# Antibody variants against a RelE/ParE family toxin

The target was a bacterial RelE/ParE family toxin from a type II toxin-antitoxin system.

Target sequence: MLTCAMSHEIEYFHPRILKDIEAWPESIKIDYARLIELLMDYGPDLRMPHSKAMGNGLFEIRPKGKAGIGRAFFCFMQGKRIVILHAFIKKTQSTPKKELLIARKRMKEITHG

Starting antibody Fv, with the heavy chain (HC) and light chain (LC) each numbered sequentially: VH: QVQLQESGPGLVKPSETLSLTCTVSGFIKRYDLLHWVRQAPGKGLEWLGVINYSGVTLYNTPFTSRLTISVDTSKNQFSLKLSSVTAADTAVYYCAREAPGEDYHWGQGTLVTVSS VL: EIVLTQSPDFQSVTPKEKVTITCRASQSGGILVHWYQQKPDQSPKLLIKHTSTLQSGIPSRFSGSGSGTDFTLTINSLEAEDAATYYCQQVAGDSFTFGQGTKLEIK

The two are predicted to dock like this:
């Protein structure tokens, strides 16, 4: 039985998103890299608590550090591509409605729907 | 094949700074996590810290005041400096690369002895 | 801070027998663990990543499992070449520390 060894690749909806993540506190950025490794290795097979389904093909990872919790929304695209749609640091446990709407708008722009 | 090689002085005097460099034979990539781990003679593995391609670090708590890890992606190198060393810092020092979609690779290790 | 404690510290084992090594986390935190094998004068070798993913080139007699605070490495039919020290490593948001190690010897 042949096993495909190709990992998923990470893309950003806009380069600004990566720049914003790079300005995050250090401990959150290291956890982001760890969660990205999980995403690249397991793709759609990655489950709670490491990723959360947000409905309609939108997903979230929550890199954690001493300075707080980051949030990164993403979707899967054909060809083993993962597109990071929106990312931010929040001070509360709840997801602000506007951040979710930004991510869903961007997902529609790349999936025509 | 990715290979890692530690380099640096094998003997360091007490109170001085231990300095090591790890050379990665491939490229250091954005999502790689680059670790330093040590092992005192006859003891277990001790994680020291990690750095990514952009220089973001995280240190094991006991070492936060003495440890500096740095990276130079243009040279495919990352480095360790441990200040104010004592005999307790005598160990084999390993560098390791954790990479998405790949096996993790460890250097062969280099013994550093702290002695007068 | 999550501390990993391995059990047992040492075990003398007869070939062909099943061996189980445990790694217990001091608190739950959604961690994963990696398992390494280290033979004398060698670098550690990754056997299992992310609790249960067997690495390429590692014999299928090795398996990993667990969640929460309890993680295990199992060797289903011990071979003489499996005599080594085994370490678990936590993979958490702010820590990559190791358990203290478990040494396996052949009777």
């Amino acid at each position: 039985m042949l096993t495909c060894a190709m990992s998923h690749e990470i893309e950003y909806f806009h380069p600004r998103i990566l720049k914003d993540i790079e300005a995050w506190p250090e401990s959150i950025k290291i956890d982001y890299a760890r969660l990205i490794e999980l995403l690249m290795d397991y793709g759609p097979d990655l489950r709670m608590p490491h990723s959360k389904a947000m409905g309609n093909g939108l997903f979230e990872i929550r890199p954690k550090g001493k300075a707080g919790i980051g949030r990164a929304f993403f979707c899967f695209m054909q060809g083993k591509r993962i597109v990071i749609l929106h990312a931010f640091i929040k001070k509360t446990q709840s997801t602000p409605k506007k951040e979710l709407l930004i991510a869903r708008k961007r997902m529609k722009e790349i999936t025509h729907g | 094949q990715v290979q890692l090689q530690e380099s640096g002085p094998g003997l360091v005097k007490p109170s001085e700074t231990l300095s090591l460099t790890c050379t990665v034979s491939g490229f250091i990539k954005r999502y790689d996590l680059l670790h330093w781990v040590r092992q005192a003679p006859g003891k277990g593995l001790e994680w020291l810290g990690v750095i990514n391609y952009s220089g973001v670090t995280l240190y094991n708590t006991p070492f936060t005041s003495r440890l500096t890890i740095s990276v130079d992606t243009s040279k495919n190198q990352f480095s360790l400096k441990l200040s104010s060393v004592t005999a307790a810092d005598t160990a084999v020092y390993y560098c390791a690369r954790e990479a998405p979609g790949e096996d993790y690779h460890w250097g062969q290790g280099t013994l550093v002895t702290v002695s007068s | 801070e999550i501390v990993l404690t391995q059990s047992p510290d040492f075990q003398s084992v007869t070939p062909k027998e099943k061996v189980t090594i445990t790694c217990r986390a001091s608190q739950s935190g959604g961690i994963l663990v990696h398992w390494y094998q280290q033979k004398p004068d060698q670098s550690p070798k990754l056997l299992i990543k992310h609790t249960s993913t067997l690495q390429s080139g590692i014999p299928s007699r090795f398996s990993g499992s667990g969640s929460g605070t309890d993680f295990t490495l199992t060797i289903n039919s011990l071979e003489a070449e499996d005599a080594a020290t085994y370490y678990c490593q936590q993979v958490a948001g702010d820590s990559f520390t190791f358990g203290q190690g478990t040494k396996l010897e052949i009777k």

All structures and binding effects described here were computed, and none should be taken as an experimental measurement.

## CDR-H3 and the CDR1 loops

The first design, HC A99G in CDR-H3, was a poorer predicted binder than the starting antibody, which remained the incumbent, or best design so far. The alanine had only grazed target E37, yet with glycine the complex could not be modelled reliably. So small a contact hardly explained the loss. Glycine allows more backbone freedom and may have loosened the loop.

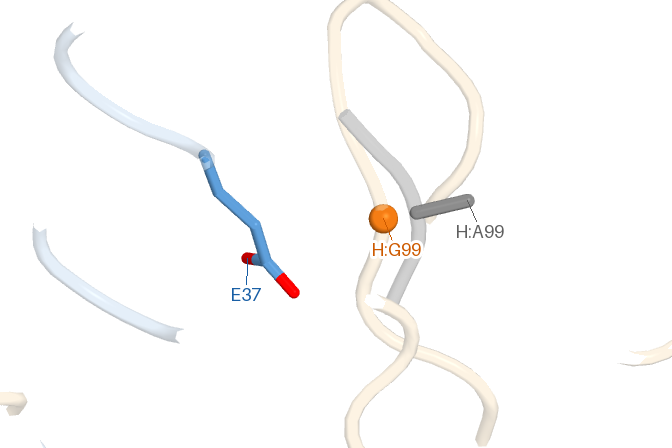
HC A99G is shown beside target E37, with the old side chain in gray, the new one in orange and the target in blue. The close-ups each come from a single predicted structure, whose polar contacts are dashed; the text follows the consensus of the predictions, so the two can differ.

LC L32F, in CDR-L1, was predicted to be severely damaging. Leucine had rested against target L38 and H50, whereas the phenylalanine design had no dependable bound structure. A rigid aromatic ring was probably too bulky for the space that leucine occupied.

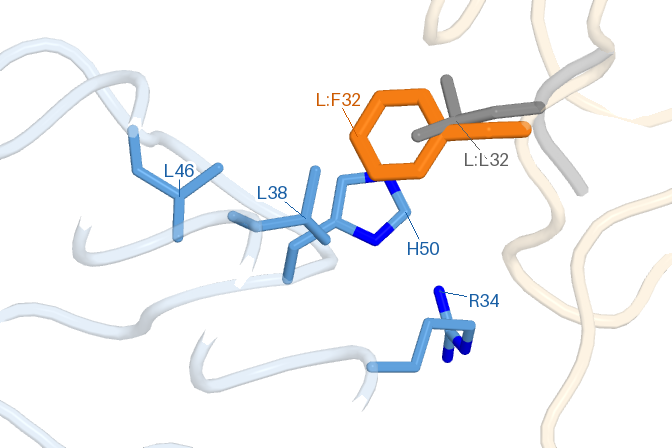
LC L32F is shown with target R34, L38, L46 and H50.

With HC R30I in CDR-H1, predicted affinity was lower. Both side chains lay against target L18, although elsewhere LC F96 lost its contact with target R34. The local packing offered no clear explanation, but a long, flexible, charged residue may have suited this site better than a short, branched hydrophobic one.

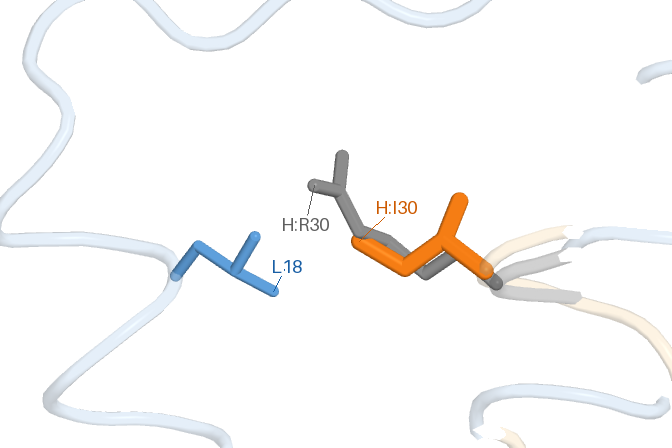
HC R30I is shown next to target L18.

HC A99H came out far behind in the prediction. In place of alanine's marginal contact with target E37, histidine left the antibody's position on the target uncertain. Since both a smaller and a larger residue had fared worse, alanine plausibly supported the shape of CDR-H3 while taking up little room.

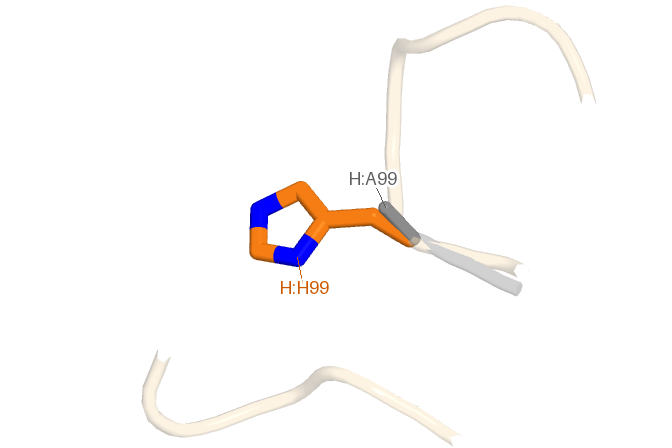
HC A99H is shown with no target residue near enough to be drawn.

Further along CDR-H3, HC Y104K was predicted to be strongly deleterious. Tyrosine had packed against target E37 and formed a hydrogen bond with it, and the lysine design yielded no trustworthy model of the complex. Opposite charges can attract, but placing a positive residue near this glutamate did not ensure a favorable result. Without a reliable structure, the cause of the loss remained unclear.

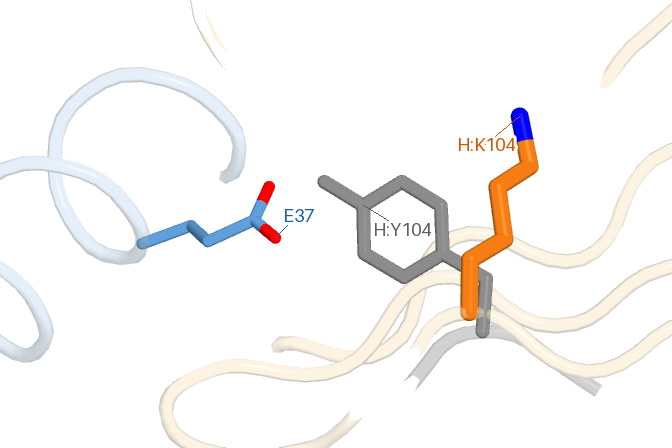
HC Y104K is shown with target E37.

LC G30D, in CDR-L1, was predicted to be advantageous, and this design became the incumbent. Glycine had scarcely reached target H50, whereas aspartate packed against target P49 in the adjoining loop. No salt bridge appeared, so the benefit may have come from the added contact surface or a less flexible CDR-L1 backbone.

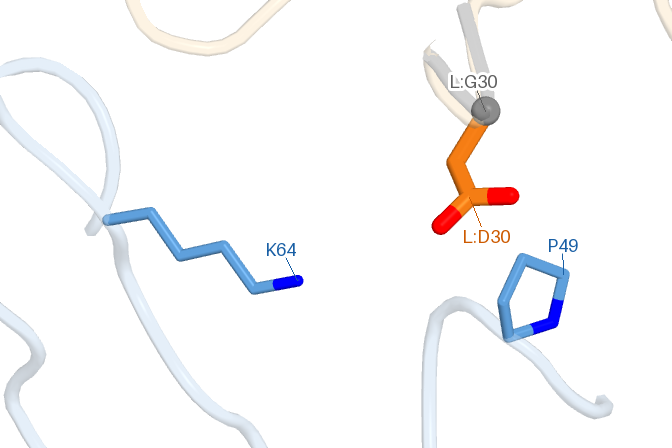
LC G30D is shown with target P49 and K64.

Made on that new background, HC Y31M in CDR-H1 gave a much poorer predicted binder and was not kept. Tyrosine had nestled against target I10 and I36 while hydrogen bonding to target Y12. With methionine, no convincing binding arrangement emerged. This patch seemed to favor a broad hydrophobic ring with a polar tip, a combination that methionine lacks.

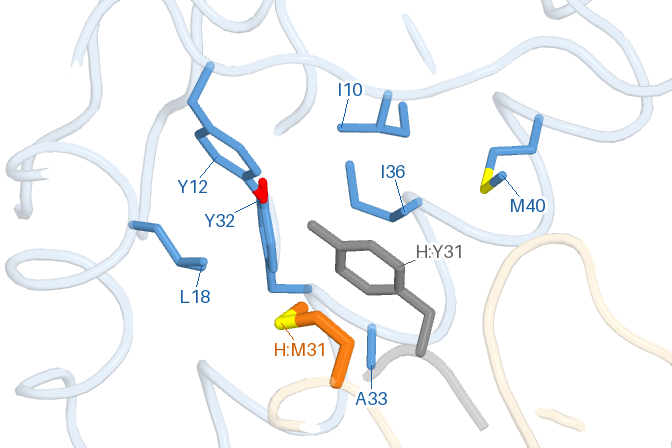
HC Y31M is shown among target residues including I10, Y12, I36 and M40.

## CDR-L3 and CDR-H2

The CDR-L3 replacement LC G93S came out ahead in the prediction and joined LC G30D in the incumbent. Glycine had only skimmed target S27, D31, R34 and K64. Serine settled against target D31 and K64, although LC F96 gave up its contact with target I30. A small side chain may have filled a gap beside these charged residues or steadied the loop.

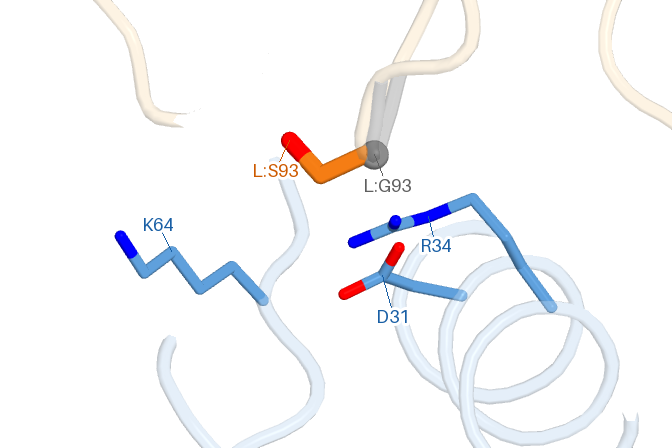
LC G93S is shown with target D31, R34 and K64.

With HC V56A in CDR-H2, predicted affinity was much higher, and the replacement was carried forward. Alanine touched the same target residues as valine, E26, K29 and I30, but its neighbors gained contacts. HC T57 formed hydrogen bonds to target E26 through both its backbone and its side chain, and HC Y53 packed against target E22. Meanwhile, LC S93 lost its packing against target D31. Removing valine's branches probably let CDR-H2 sit closer to the helical surface, an example of how a smaller residue can improve the fit of those around it.

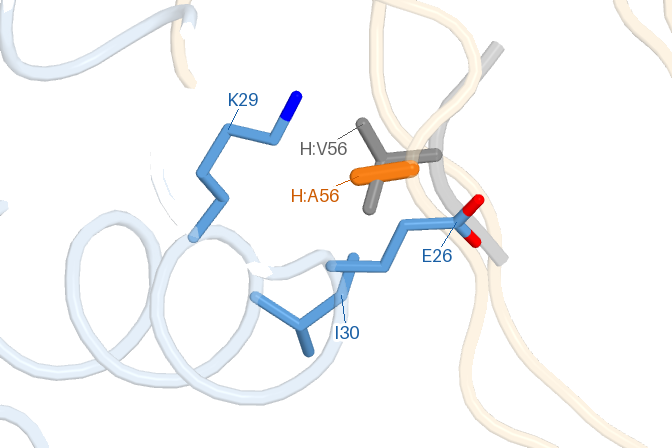
HC V56A is shown with target E26, K29 and I30.

LC S93A was predicted to be neutral, so serine stayed. In this incumbent, serine made only glancing contact with target D31, R34 and K64, and alanine did the same. The hydroxyl therefore appeared dispensable, suggesting that the earlier gain over glycine came from having a small side chain at all.

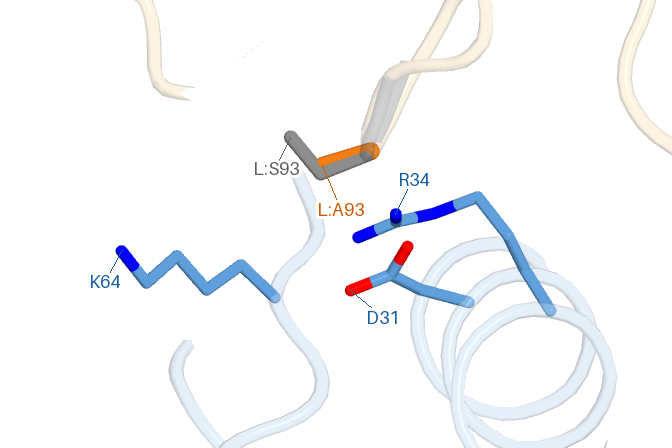
LC S93A is shown beside target D31, R34 and K64.

## The heavy-chain loops and CDR-L2

HC D103H, in CDR-H3, left predicted affinity about the same and was not adopted. Neither aspartate nor histidine engaged the target consistently, which probably explained why a change in both charge and shape mattered so little.

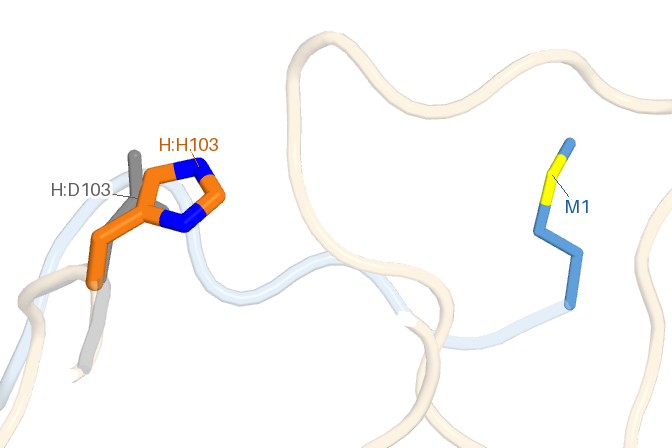
HC D103H is shown with target M1.

At the next position, HC Y104R was predicted to be tolerated, without displacing the incumbent. Arginine made no lasting target contact, so tyrosine's hydrogen bond and packing with target E37 disappeared. HC Y31 also lost a contact with target M40, but LC K49 gained a salt bridge to target E37 that may have compensated. The contacts did not explain why arginine fared so differently from lysine. The two were tested on different incumbents, so either the side chain or the background could have been responsible.

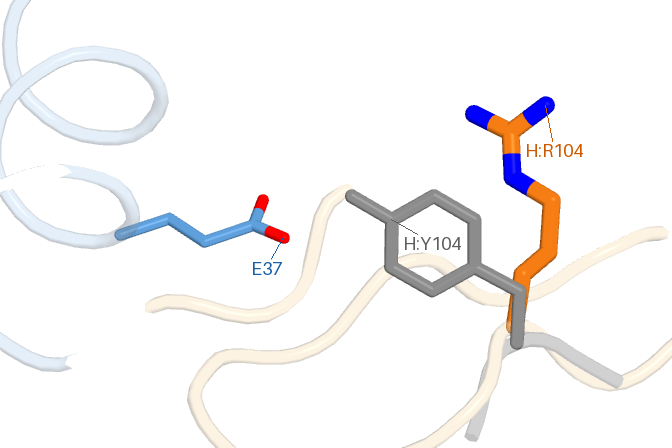
HC Y104R is shown with target E37.

The CDR-H1 design HC L33I came out level in the prediction, and leucine was retained. Leucine had lain across target I30, A33 and R34, while isoleucine kept only the contacts with A33 and R34. A hydrophobic residue of the same size apparently served about as well, despite its different branching.

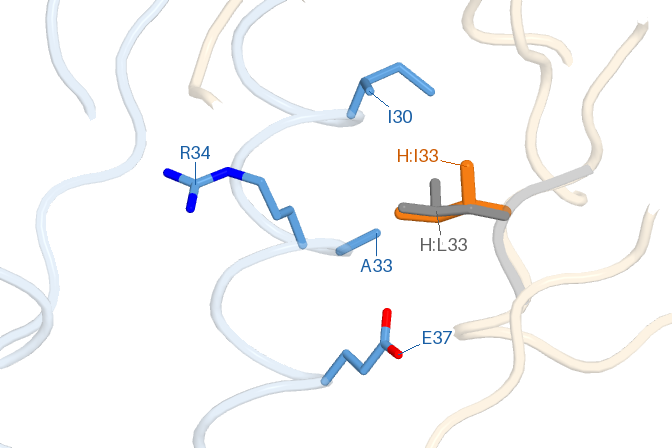
HC L33I is shown with target I30, A33, R34 and E37.

In CDR-L2, LC T53Y was neither a better nor a poorer predicted binder, and the incumbent stood. Threonine had both hydrogen bonded to target Y42 and packed against it, whereas tyrosine preserved only the packing. Either the bond contributed little or the larger aromatic surface made up for it.

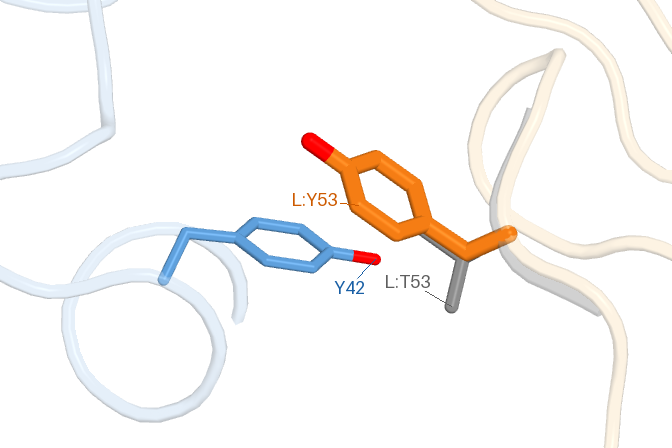
LC T53Y is shown next to target Y42.

HC Y104F was predicted to be neutral and was not carried forward. Phenylalanine, which lacks tyrosine's hydroxyl, lost both the hydrogen bond and the packing with target E37. As in the arginine design, LC K49 formed a salt bridge to that glutamate. Together these designs suggested that, on this background, target E37 could take a polar partner from either chain.

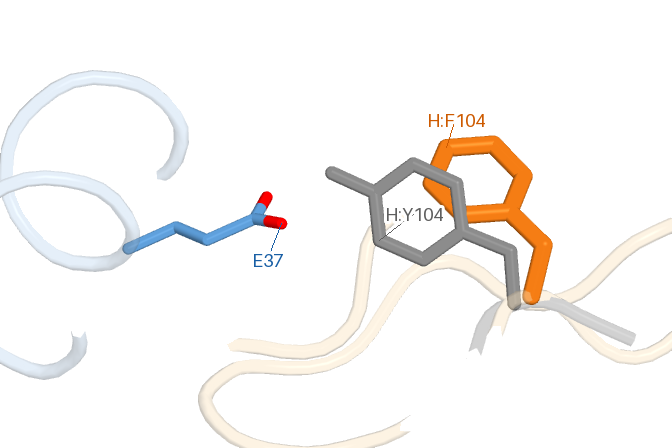
HC Y104F is shown beside target E37.

Predicted affinity was essentially unchanged by HC S54Q in CDR-H2, so serine remained. Serine had just brushed target K29. The longer glutamine hydrogen bonded to that lysine and to the backbone of target E22, against which it also packed, while HC Y31 lost contact with target M40. That loss, or the cost of immobilizing a flexible polar side chain and stripping away its water, may have cancelled the gains.

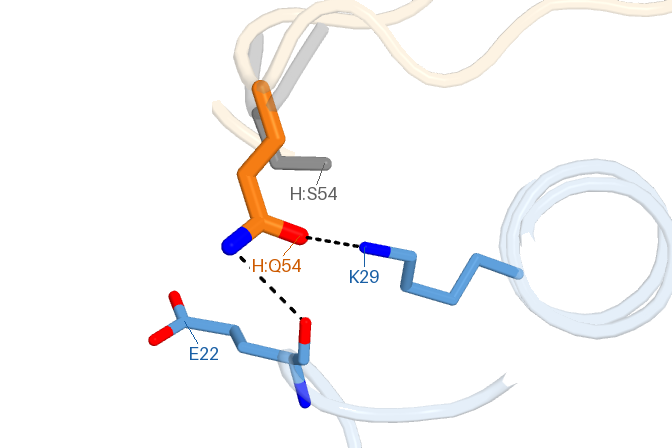
HC S54Q is shown with target E22 and K29.

HC L33W was predicted to be highly damaging and was discarded. Tryptophan kept leucine's contacts with target I30, A33 and R34 and added a hydrogen bond to target E37. LC K49 also gained a salt bridge to target E37, and LC S93 regained its packing against target D31. However, HC V50 and HC N52 lost contact with target I30, and HC Y53 no longer packed against target E22. The bulky ring probably pushed CDR-H2 out of position, at a cost that the new contacts could not repay.

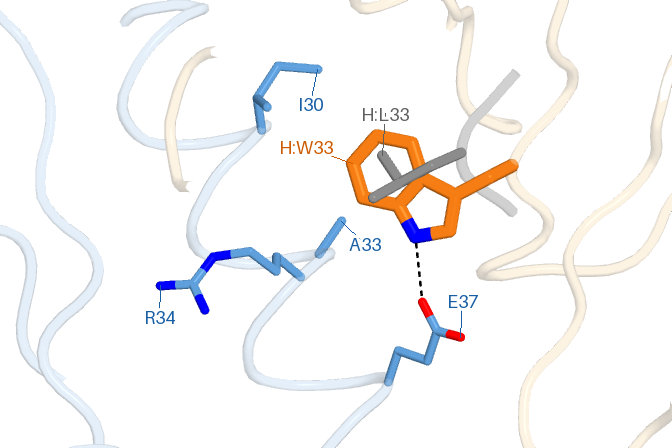
HC L33W is shown with target I30, A33, R34 and E37.

## The interface as a whole

The best design overall was HC V56A + LC G30D + LC G93S. It was a far better predicted binder than the starting antibody, and its interface was modelled with confidence.

Final sequence: VH: QVQLQESGPGLVKPSETLSLTCTVSGFIKRYDLLHWVRQAPGKGLEWLGVINYSGATLYNTPFTSRLTISVDTSKNQFSLKLSSVTAADTAVYYCAREAPGEDYHWGQGTLVTVSS VL: EIVLTQSPDFQSVTPKEKVTITCRASQSGDILVHWYQQKPDQSPKLLIKHTSTLQSGIPSRFSGSGSGTDFTLTINSLEAEDAATYYCQQVASDSFTFGQGTKLEIK

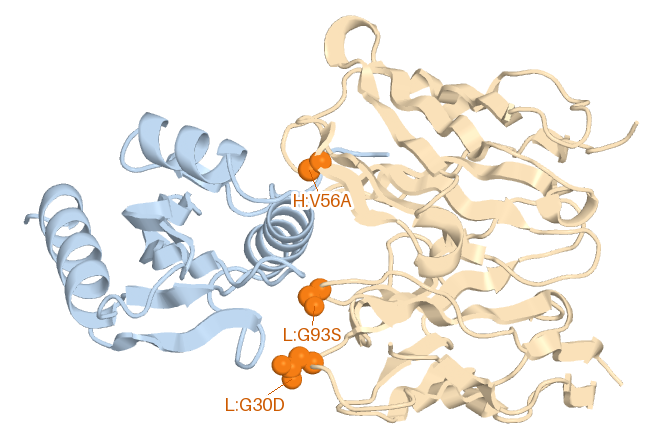
The whole final complex is shown with the target in pale blue, the binder in pale orange and the side chains of HC V56A + LC G30D + LC G93S as orange spheres.

The predictions favored a close fit against the target's helical surface from E22 to Y42. Tyrosine at HC 31 supplied hydrophobic packing and a hydrogen bond, while medium-sized aliphatic residues suited HC 33 (leucine or isoleucine) and LC 32 (leucine). Alanine was preferred at HC 56, where it seemed to let HC T57 reach target E26, and at HC 99. Arginine did better than isoleucine at HC 30, and glycine was less favorable than aspartate at LC 30 or a small side chain at LC 93. HC P100, HC G101, LC K49 and LC H50 covered the target between E37 and Y42 in the model, but were never varied.

There was more latitude at HC 54, HC 103 and LC 53, and HC 104 accepted phenylalanine or arginine on the improved background. The predictions disfavored large rings at HC 33 and LC 32, methionine at HC 31, glycine or histidine at HC 99 and, at least in the starting antibody, lysine at HC 104. Extra hydrogen bonds alone did not ensure higher predicted affinity, and the models favored side chains sized to leave the neighboring loops in contact with the target.